Client: A glutamate on one of the target's loops has a tyrosine, a leucine and an arginine from the antibody gathered around it. The target is a ferredoxin from Actinomycetes, and the binder is an antibody Fv.

Target: MSLGIEISEKCSGHGRCYVLEPGLFEPDDEGYAVALRTAVTGEADCASARRAATACPEGAILLTEVG

Starting design: VH: EVQLVESGGGLVKPGGSLRLSCAASGFTFSKYWMSWVRQTPEKRLEWVATISPGGGETYFPDSVQGRFTISRDNAKNSLYLQMNSLRAEDTAVYYCARNLRGGLDRVIRSWGQGTTVTVSS VL: DIVMTQTPLSLSVTPGQPASISCKSSQSVVDEYGLNKLNWYLQKPGQSPQLLIYLALVRASGVPDRFSGSGSGTDFTLKISRVEAEDVGVYYCLQNLEYPLTFGGGTKVEIK

Co-folded model of the target and the binder:
Amino acid sequence: MSLGIEISEKCSGHGRCYVLEPGLFEPDDEGYAVALRTAVTGEADCASARRAATACPEGAILLTEVG
Amino acid sequence: EVQLVESGGGLVKPGGSLRLSCAASGFTFSKYWMSWVRQTPEKRLEWVATISPGGGETYFPDSVQGRFTISRDNAKNSLYLQMNSLRAEDTAVYYCARNLRGGLDRVIRSWGQGTTVTVSS
Amino acid sequence: DIVMTQTPLSLSVTPGQPASISCKSSQSVVDEYGLNKLNWYLQKPGQSPQLLIYLALVRASGVPDRFSGSGSGTDFTLKISRVEAEDVGVYYCLQNLEYPLTFGGGTKVEIK
Repeated sequence: MSLGIEISEKCSGHGRCYVLEPGLFEPDDEGYAVALRTAVTGEADCASARRAATACPEGAILLTEVG
Repeated sequence: EVQLVESGGGLVKPGGSLRLSCAASGFTFSKYWMSWVRQTPEKRLEWVATISPGGGETYFPDSVQGRFTISRDNAKNSLYLQMNSLRAEDTAVYYCARNLRGGLDRVIRSWGQGTTVTVSS
Repeated sequence: DIVMTQTPLSLSVTPGQPASISCKSSQSVVDEYGLNKLNWYLQKPGQSPQLLIYLALVRASGVPDRFSGSGSGTDFTLKISRVEAEDVGVYYCLQNLEYPLTFGGGTKVEIK
């Protein structure tokens, strides 16, 4: 299973995703989340991406199932 | 590049008033929370005031509440601190600072060079 | 008000050796999202303070990876894995969970 990762315009910079999942997300210069990868594969990385998306207060992390 | 330049510091007698200014550039000033932080001669840092991007929310510690007013002019990219009823303990270097935005809007990110205020008889 | 206590007050370090600075708050600085609202700043001689760490553990842009933050709740640590000459100055923690925002008293780091 693969998940595509996007950060939407709704990001308000709370920082929860990159504190919880620093392997997938990092802050930009303004503290807004940036995805380190545009897609992840495998159960562990997909679970991490889903945790980050659930934890985001604004729902700014968008996950798209691929294939 | 973010730039914050403070001015208006000087020597003033106890009970006097002084108005500090901060000229901002290198970012969209009207989108950011702004703060004043002072550093005493003993090198302690003390938060002094914070103002919202629109100017409608302001916050102060008890030590300056009622004596200091923070304001901004978004058309001029300028931040101000009006200091009244000054006391010797207000002697400090005053820094203008830009906070981050959003949920991190209490994170003081970028600091100016400071302007010195001395309150002395 | 949340009181922030830093230890030690000063620290003399041989170049290349690690350094560790403690910051303790009088009450929890954890927000409603479970994030620690704790920042670290460095003021180098003759300069303004600069942000090193926010959210207790996130390095600000441009900060070398030899700086790391850790801790939660009320007990926080800034570590420098190998101190360099450019790291001298005064380090401050700041809680930004609630107003008034409050700084620790500072820790001076110097090279011996």

What holds them together?

Consultant: Every structure and binding effect here is predicted by computation, with nothing measured in a laboratory. Numbering is sequential along each chain. Your glutamate is target E30, which forms a hydrogen bond with heavy-chain Y32 and a salt bridge with heavy-chain R98. CDR-H3 also reaches the target loop around S12 and G13, while the light chain covers the target's helical residues R16, Y18 and V19.

Client: What does heavy-chain R101I + light-chain Y33N do?

Consultant: Predicted binding is weaker. R101 in CDR-H3 rests against target Y32, while Y33 in CDR-L1 lies on target H14 and P57 and makes a backbone hydrogen bond to R16. The shorter replacements may lose that packing, but the variant has no reliable pose to show it.

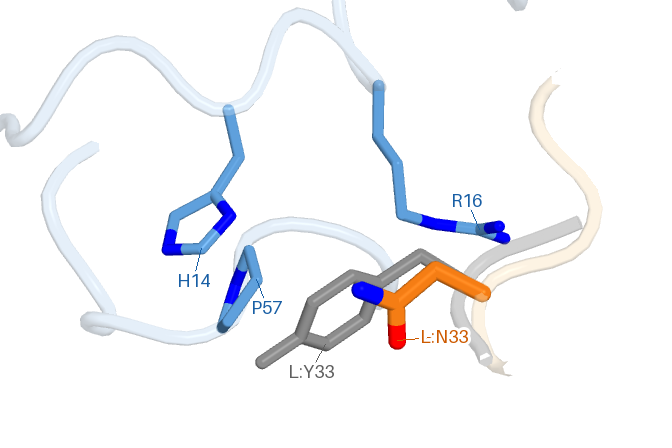
Light-chain Y33N near target H14, R16 and P57, with the old side chain gray, the new one orange and target residues blue. Only one of the repeated predictions is pictured each time, with dashes for its possible hydrogen bonds; some don't hold up in repeat predictions, and the text doesn't count them.

Client: And heavy-chain R109I + light-chain L57K?

Consultant: Predicted affinity is essentially unchanged, so we keep the starting design. Either residue at CDR-H3 position 109 only grazes target D29. In CDR-L2, lysine meets target V19 as leucine does, presumably through its hydrocarbon stem.

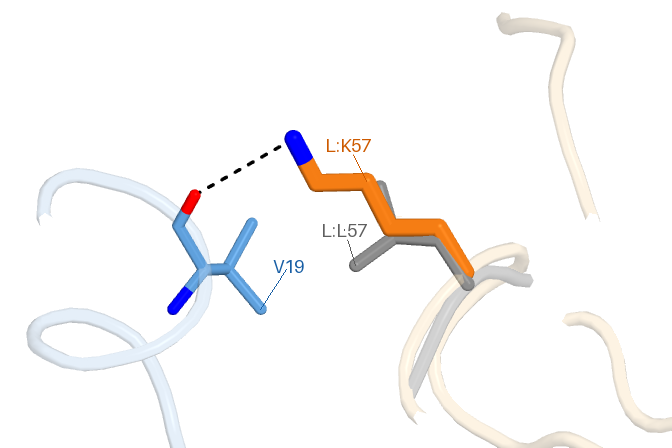
Light-chain L57K beside target V19.

Client: How does light-chain L55N + S61Y fare?

Consultant: It scores below the starting design. In CDR-L2, L55 covers target G15 and V19, and S61 hydrogen-bonds to target D29. The new contacts are uncertain, but asparagine may be too polar for the first spot, or tyrosine too bulky for the second.

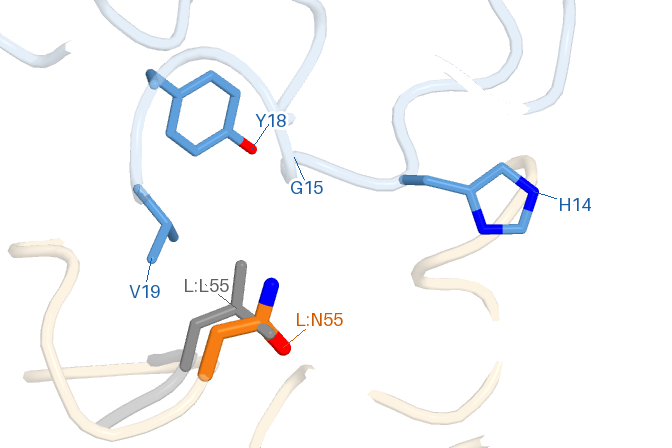
Light-chain L55N with target H14, G15, Y18 and V19.

Client: What about heavy-chain R109G + light-chain Y54E + L55R?

Consultant: The calculation strongly disfavors it. R109 only skims target D29, and framework Y54 brushes target Y18, P27, D28 and G31. No dependable pose emerges, though two new charges could be costly: glutamate near the target's acidic D28, and arginine where leucine covers its V19.

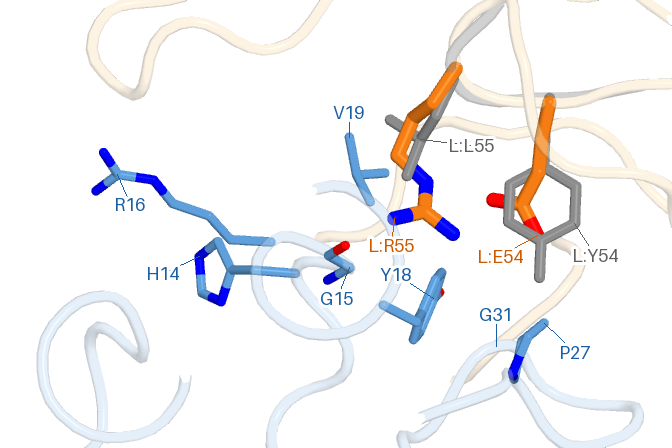
Light-chain L55R + Y54E, laid onto the earlier design's pose, with target H14, G15, R16, Y18, V19, P27 and G31.

Client: Suppose we take heavy-chain L100E + R109Q.

Consultant: That is expected to be a weaker binder. L100 in CDR-H3 leans on target E30, and R109 sits near target D29. Adding a negative charge and removing a positive one beside two acids plausibly causes repulsion, although the variant cannot be placed with confidence.

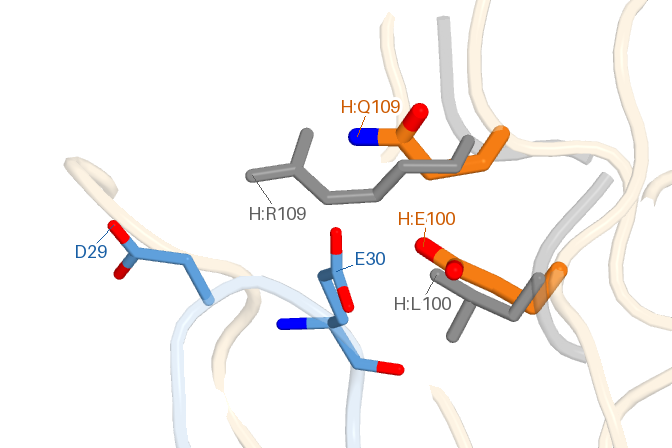
Heavy-chain L100E + R109Q near target D29 and E30.

Client: What happens with heavy-chain G56D + L100K?

Consultant: Predicted affinity is lower. G56 in CDR-H2 has no lasting contact with the target. Lysine at 100 might seem a natural partner for target E30, but no trustworthy pose supports that pairing. Losing leucine's packing may hurt, as may replacing the flexible glycine.

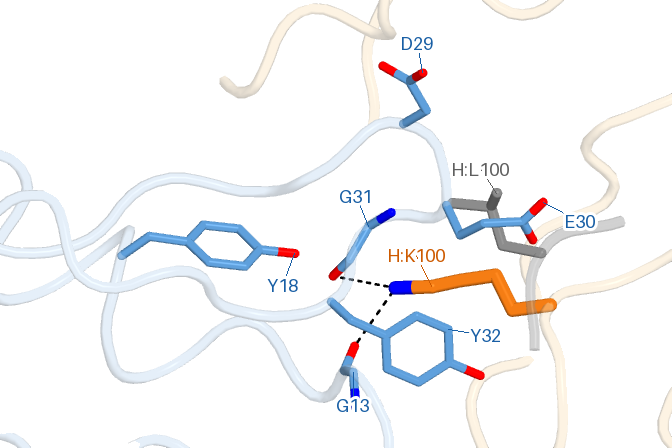
Heavy-chain L100K with target G13, Y18, D29, E30, G31 and Y32.

Client: How about heavy-chain L100A + light-chain V58I?

Consultant: The pair is disfavored by the calculation. Alanine offers target E30 less surface than leucine, while isoleucine adds a carbon where V58 in CDR-L2 fits against target Y18 and P27. A gap or crowding is conceivable, but the modelled pose is too uncertain to decide.

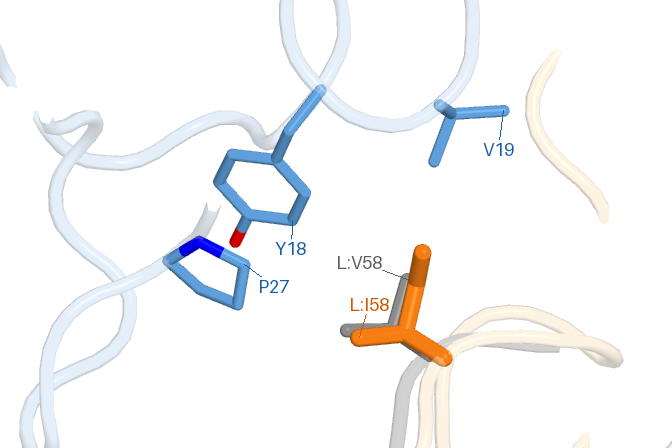
Light-chain V58I beside target Y18, V19 and P27.

Client: And heavy-chain L100W + light-chain Y54R?

Consultant: Predicted binding is weaker, with no settled pose. Tryptophan may be too large for leucine's place against target E30. Alternatively, arginine may be a poor substitute for the ring that lightly touches target Y18 and P27.

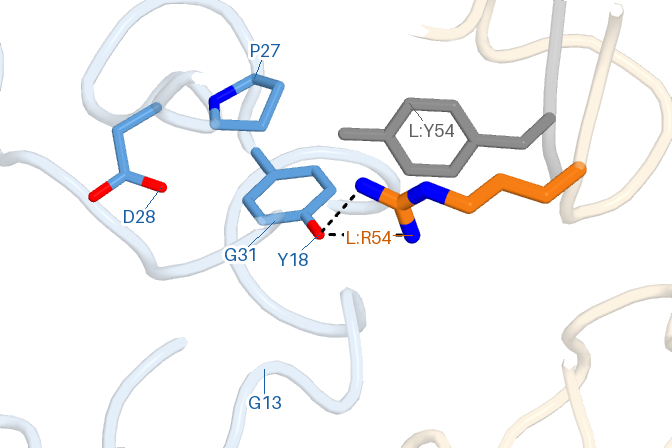
Light-chain Y54R with target G13, Y18, P27, D28 and G31.

Client: What comes of heavy-chain R101F + G103Q + R109Y?

Consultant: This variant scores far below the starting design. R101 contacts target Y32, R109 grazes target D29, and G103 forms a hydrogen bond with target S12, backbone to backbone. Glutamine may crowd that close approach, and CDR-H3 loses two positive charges near an acidic loop. Without a reliable pose, both explanations are inferences.

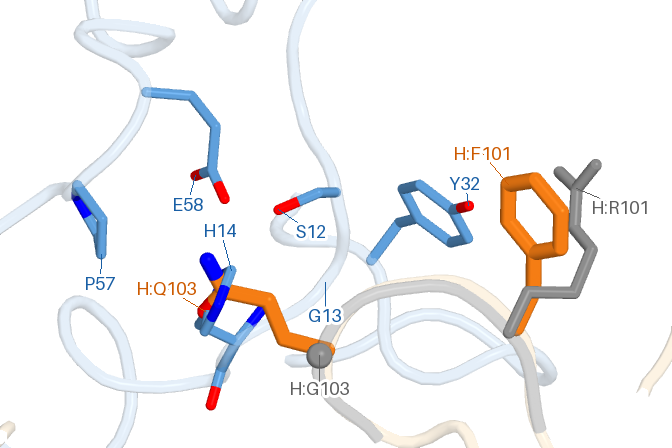
Heavy-chain G103Q + R101F, laid onto the earlier design's pose, with target S12, G13, H14, Y32, P57 and E58.

Client: What about heavy-chain G103L + light-chain L35A?

Consultant: Predicted affinity falls. Leucine brings bulk to the backbone contact with target S12, while alanine trims a CDR-L1 side chain that lies across target R16 and V19. The new contacts are unresolved, and either mutation could be responsible.

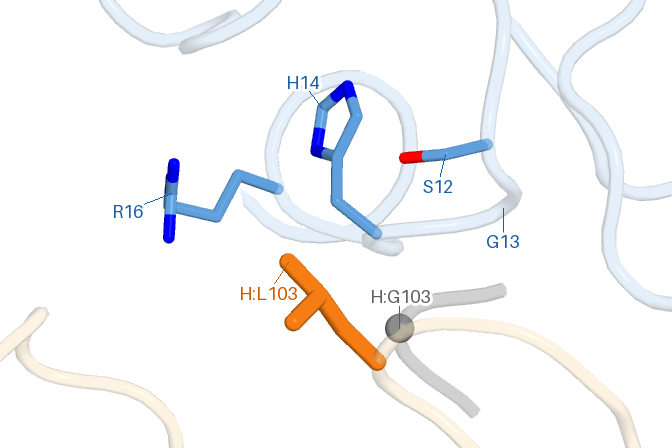
Heavy-chain G103L near target S12, G13, H14 and R16.

Client: How does heavy-chain R101K + G102D + light-chain L35R compare?

Consultant: It is expected to bind more weakly. Lysine keeps the charge of R101 but changes its shape against target Y32, and aspartate adds charge where G102 skims target S12 and Y32. Arginine at light-chain 35 could repel target R16, though no convincing pose shows this.

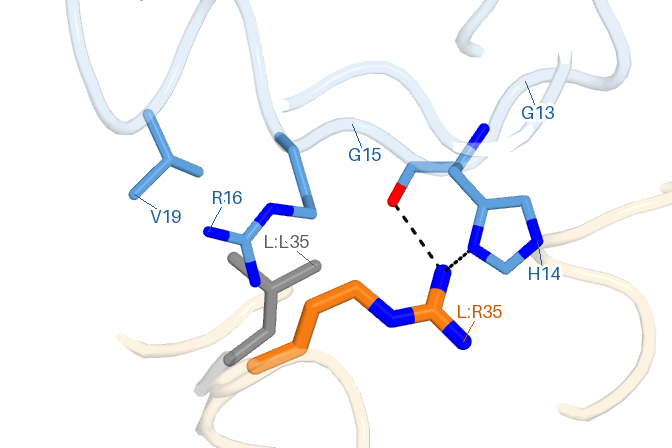
Light-chain L35R with target G13, H14, G15, R16 and V19.

Client: And heavy-chain R98M + light-chain Y54L?

Consultant: The calculation disfavors it, so the starting design remains the best design so far. Methionine cannot make the salt bridge from R98 in CDR-H3 to target E30, and leucine removes the ring near target Y18 and P27. Either loss could matter, and the resulting pose is uncertain.

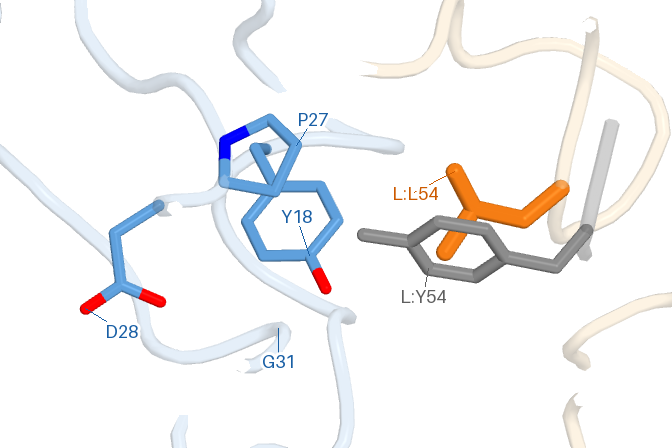
Light-chain Y54L near target Y18, P27, D28 and G31.

Client: What does heavy-chain G103S + light-chain G34D do?

Consultant: Predicted binding is stronger, and this becomes the best design so far. S103 keeps the backbone hydrogen bond to target S12, adds hydrogen bonds to target S12 and H14, and nestles against both. Serine seems small enough to fit where glutamine and leucine may not. In CDR-L1, G34 has no steady target contact, whereas D34 just reaches target R16 with a complementary charge. The gain belongs to the two mutations jointly.

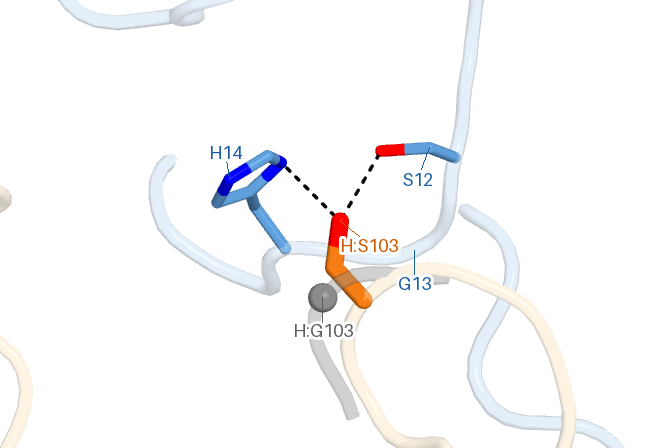
Heavy-chain G103S with target S12, G13 and H14.

Client: On that background, what about light-chain L55S + V58W?

Consultant: Predicted affinity is much lower, so neither is kept. L55 covers target V19, and V58 fits against target Y18 and P27. The variant has no dependable pose, but serine may leave a hydrophobic surface bare while tryptophan overfills the space nearby.

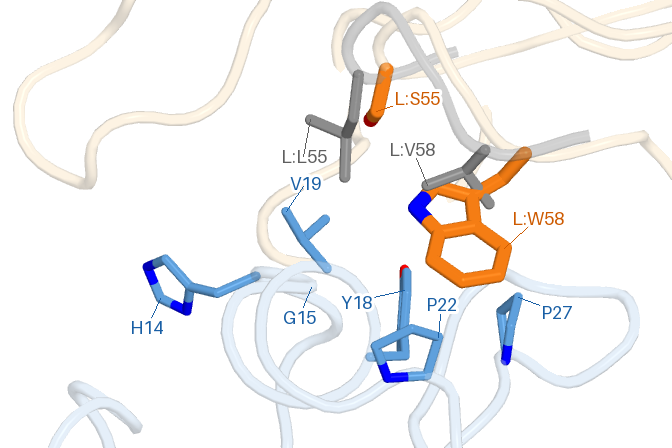
Light-chain V58W + L55S with target H14, G15, Y18, V19, P22 and P27.

Client: How does heavy-chain G102A + light-chain L35S + L57V fare?

Consultant: It scores above the best design so far, and all three carry forward. A102 sits against target S12, which glycine only skims. S35 trades leucine's packing on target H14, R16 and V19 for a hydrogen bond to R16, something alanine's side chain cannot offer. V57 maintains contact with target V19. Meanwhile, heavy-chain S103 gains a hydrogen bond to the backbone of target S12, and light-chain D34 gains a backbone hydrogen bond with target R16. Small side chains may let the loops settle closer, though no mutation is tested alone.

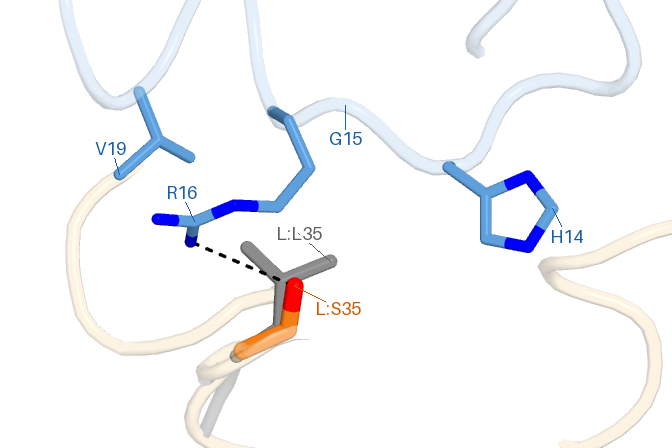
Light-chain L35S with target H14, G15, R16 and V19.

Client: And heavy-chain K31D + L100Y?

Consultant: The calculation favors it over the best design so far, and both are kept. Position 31 in CDR-H1 has no steady target contact before or after, so the contacts leave its role unexplained. Y100 rests on target E30 as leucine does, but the surroundings rearrange. Heavy-chain R98 loses its salt bridge to E30, heavy-chain R101 and R109 each gain one, and R109 also hydrogen-bonds to the backbone of target D29. Tyrosine's shape may suit this arrangement, but K31D could contribute too.

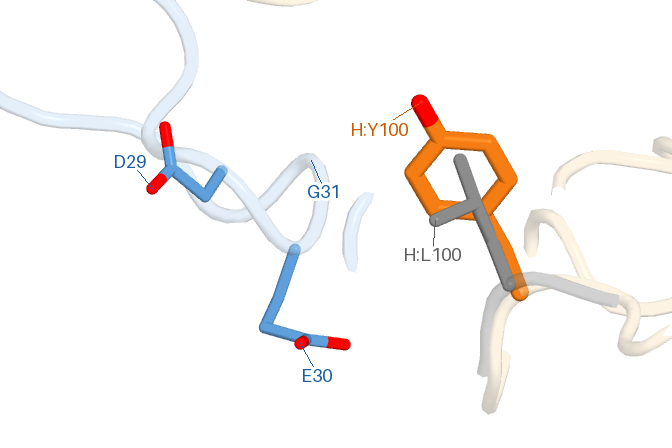
Heavy-chain L100Y beside target D29, E30 and G31.

Client: Which design is best overall?

Consultant: That last variant, combining heavy-chain K31D + L100Y + G102A + G103S with light-chain G34D + L35S + L57V. It is expected to be a much stronger binder than the starting design, and its interface is modelled with confidence.

Final design: VH: EVQLVESGGGLVKPGGSLRLSCAASGFTFSDYWMSWVRQTPEKRLEWVATISPGGGETYFPDSVQGRFTISRDNAKNSLYLQMNSLRAEDTAVYYCARNYRASLDRVIRSWGQGTTVTVSS VL: DIVMTQTPLSLSVTPGQPASISCKSSQSVVDEYDSNKLNWYLQKPGQSPQLLIYLAVVRASGVPDRFSGSGSGTDFTLKISRVEAEDVGVYYCLQNLEYPLTFGGGTKVEIK

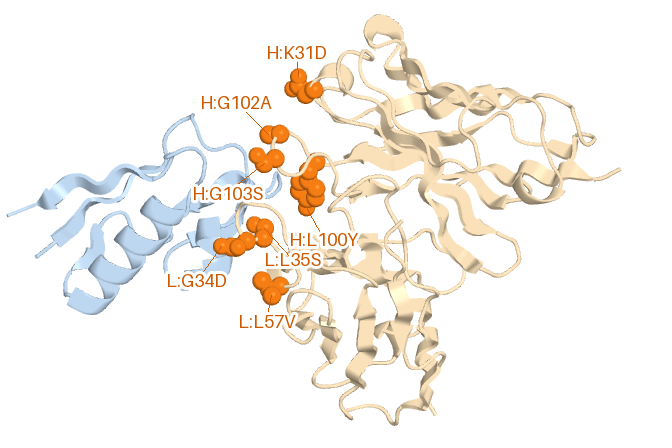
The whole final complex, with the target pale blue, the binder pale orange and side chains that differ from the start as orange spheres.

Client: So what does this target want from a binder?

Consultant: Around target D29 and E30, the predictions favor positive charge and hydrogen-bond partners: heavy-chain R101, R109 and Y32, plus light-chain S61, with heavy-chain Y100 for packing. At target S12 and H14, they favor small residues, heavy-chain A102 and S103, with L104 alongside covering target G13 and G31. Target R16 suits small polar or acidic partners, light-chain S35 and D34, while light-chain Y33 lies on target H14 and P57. Target Y18, V19 and P27 suit modest hydrophobic side chains, light-chain L55, V57 and V58, although position 57 appears to tolerate lysine.

The predictions argue against bulk at heavy-chain 103 or light-chain 58, polar replacements for light-chain L55, replacing light-chain Y54, and like charges facing target E30 or R16. Every variant combines mutations, so these preferences for individual positions remain inferences.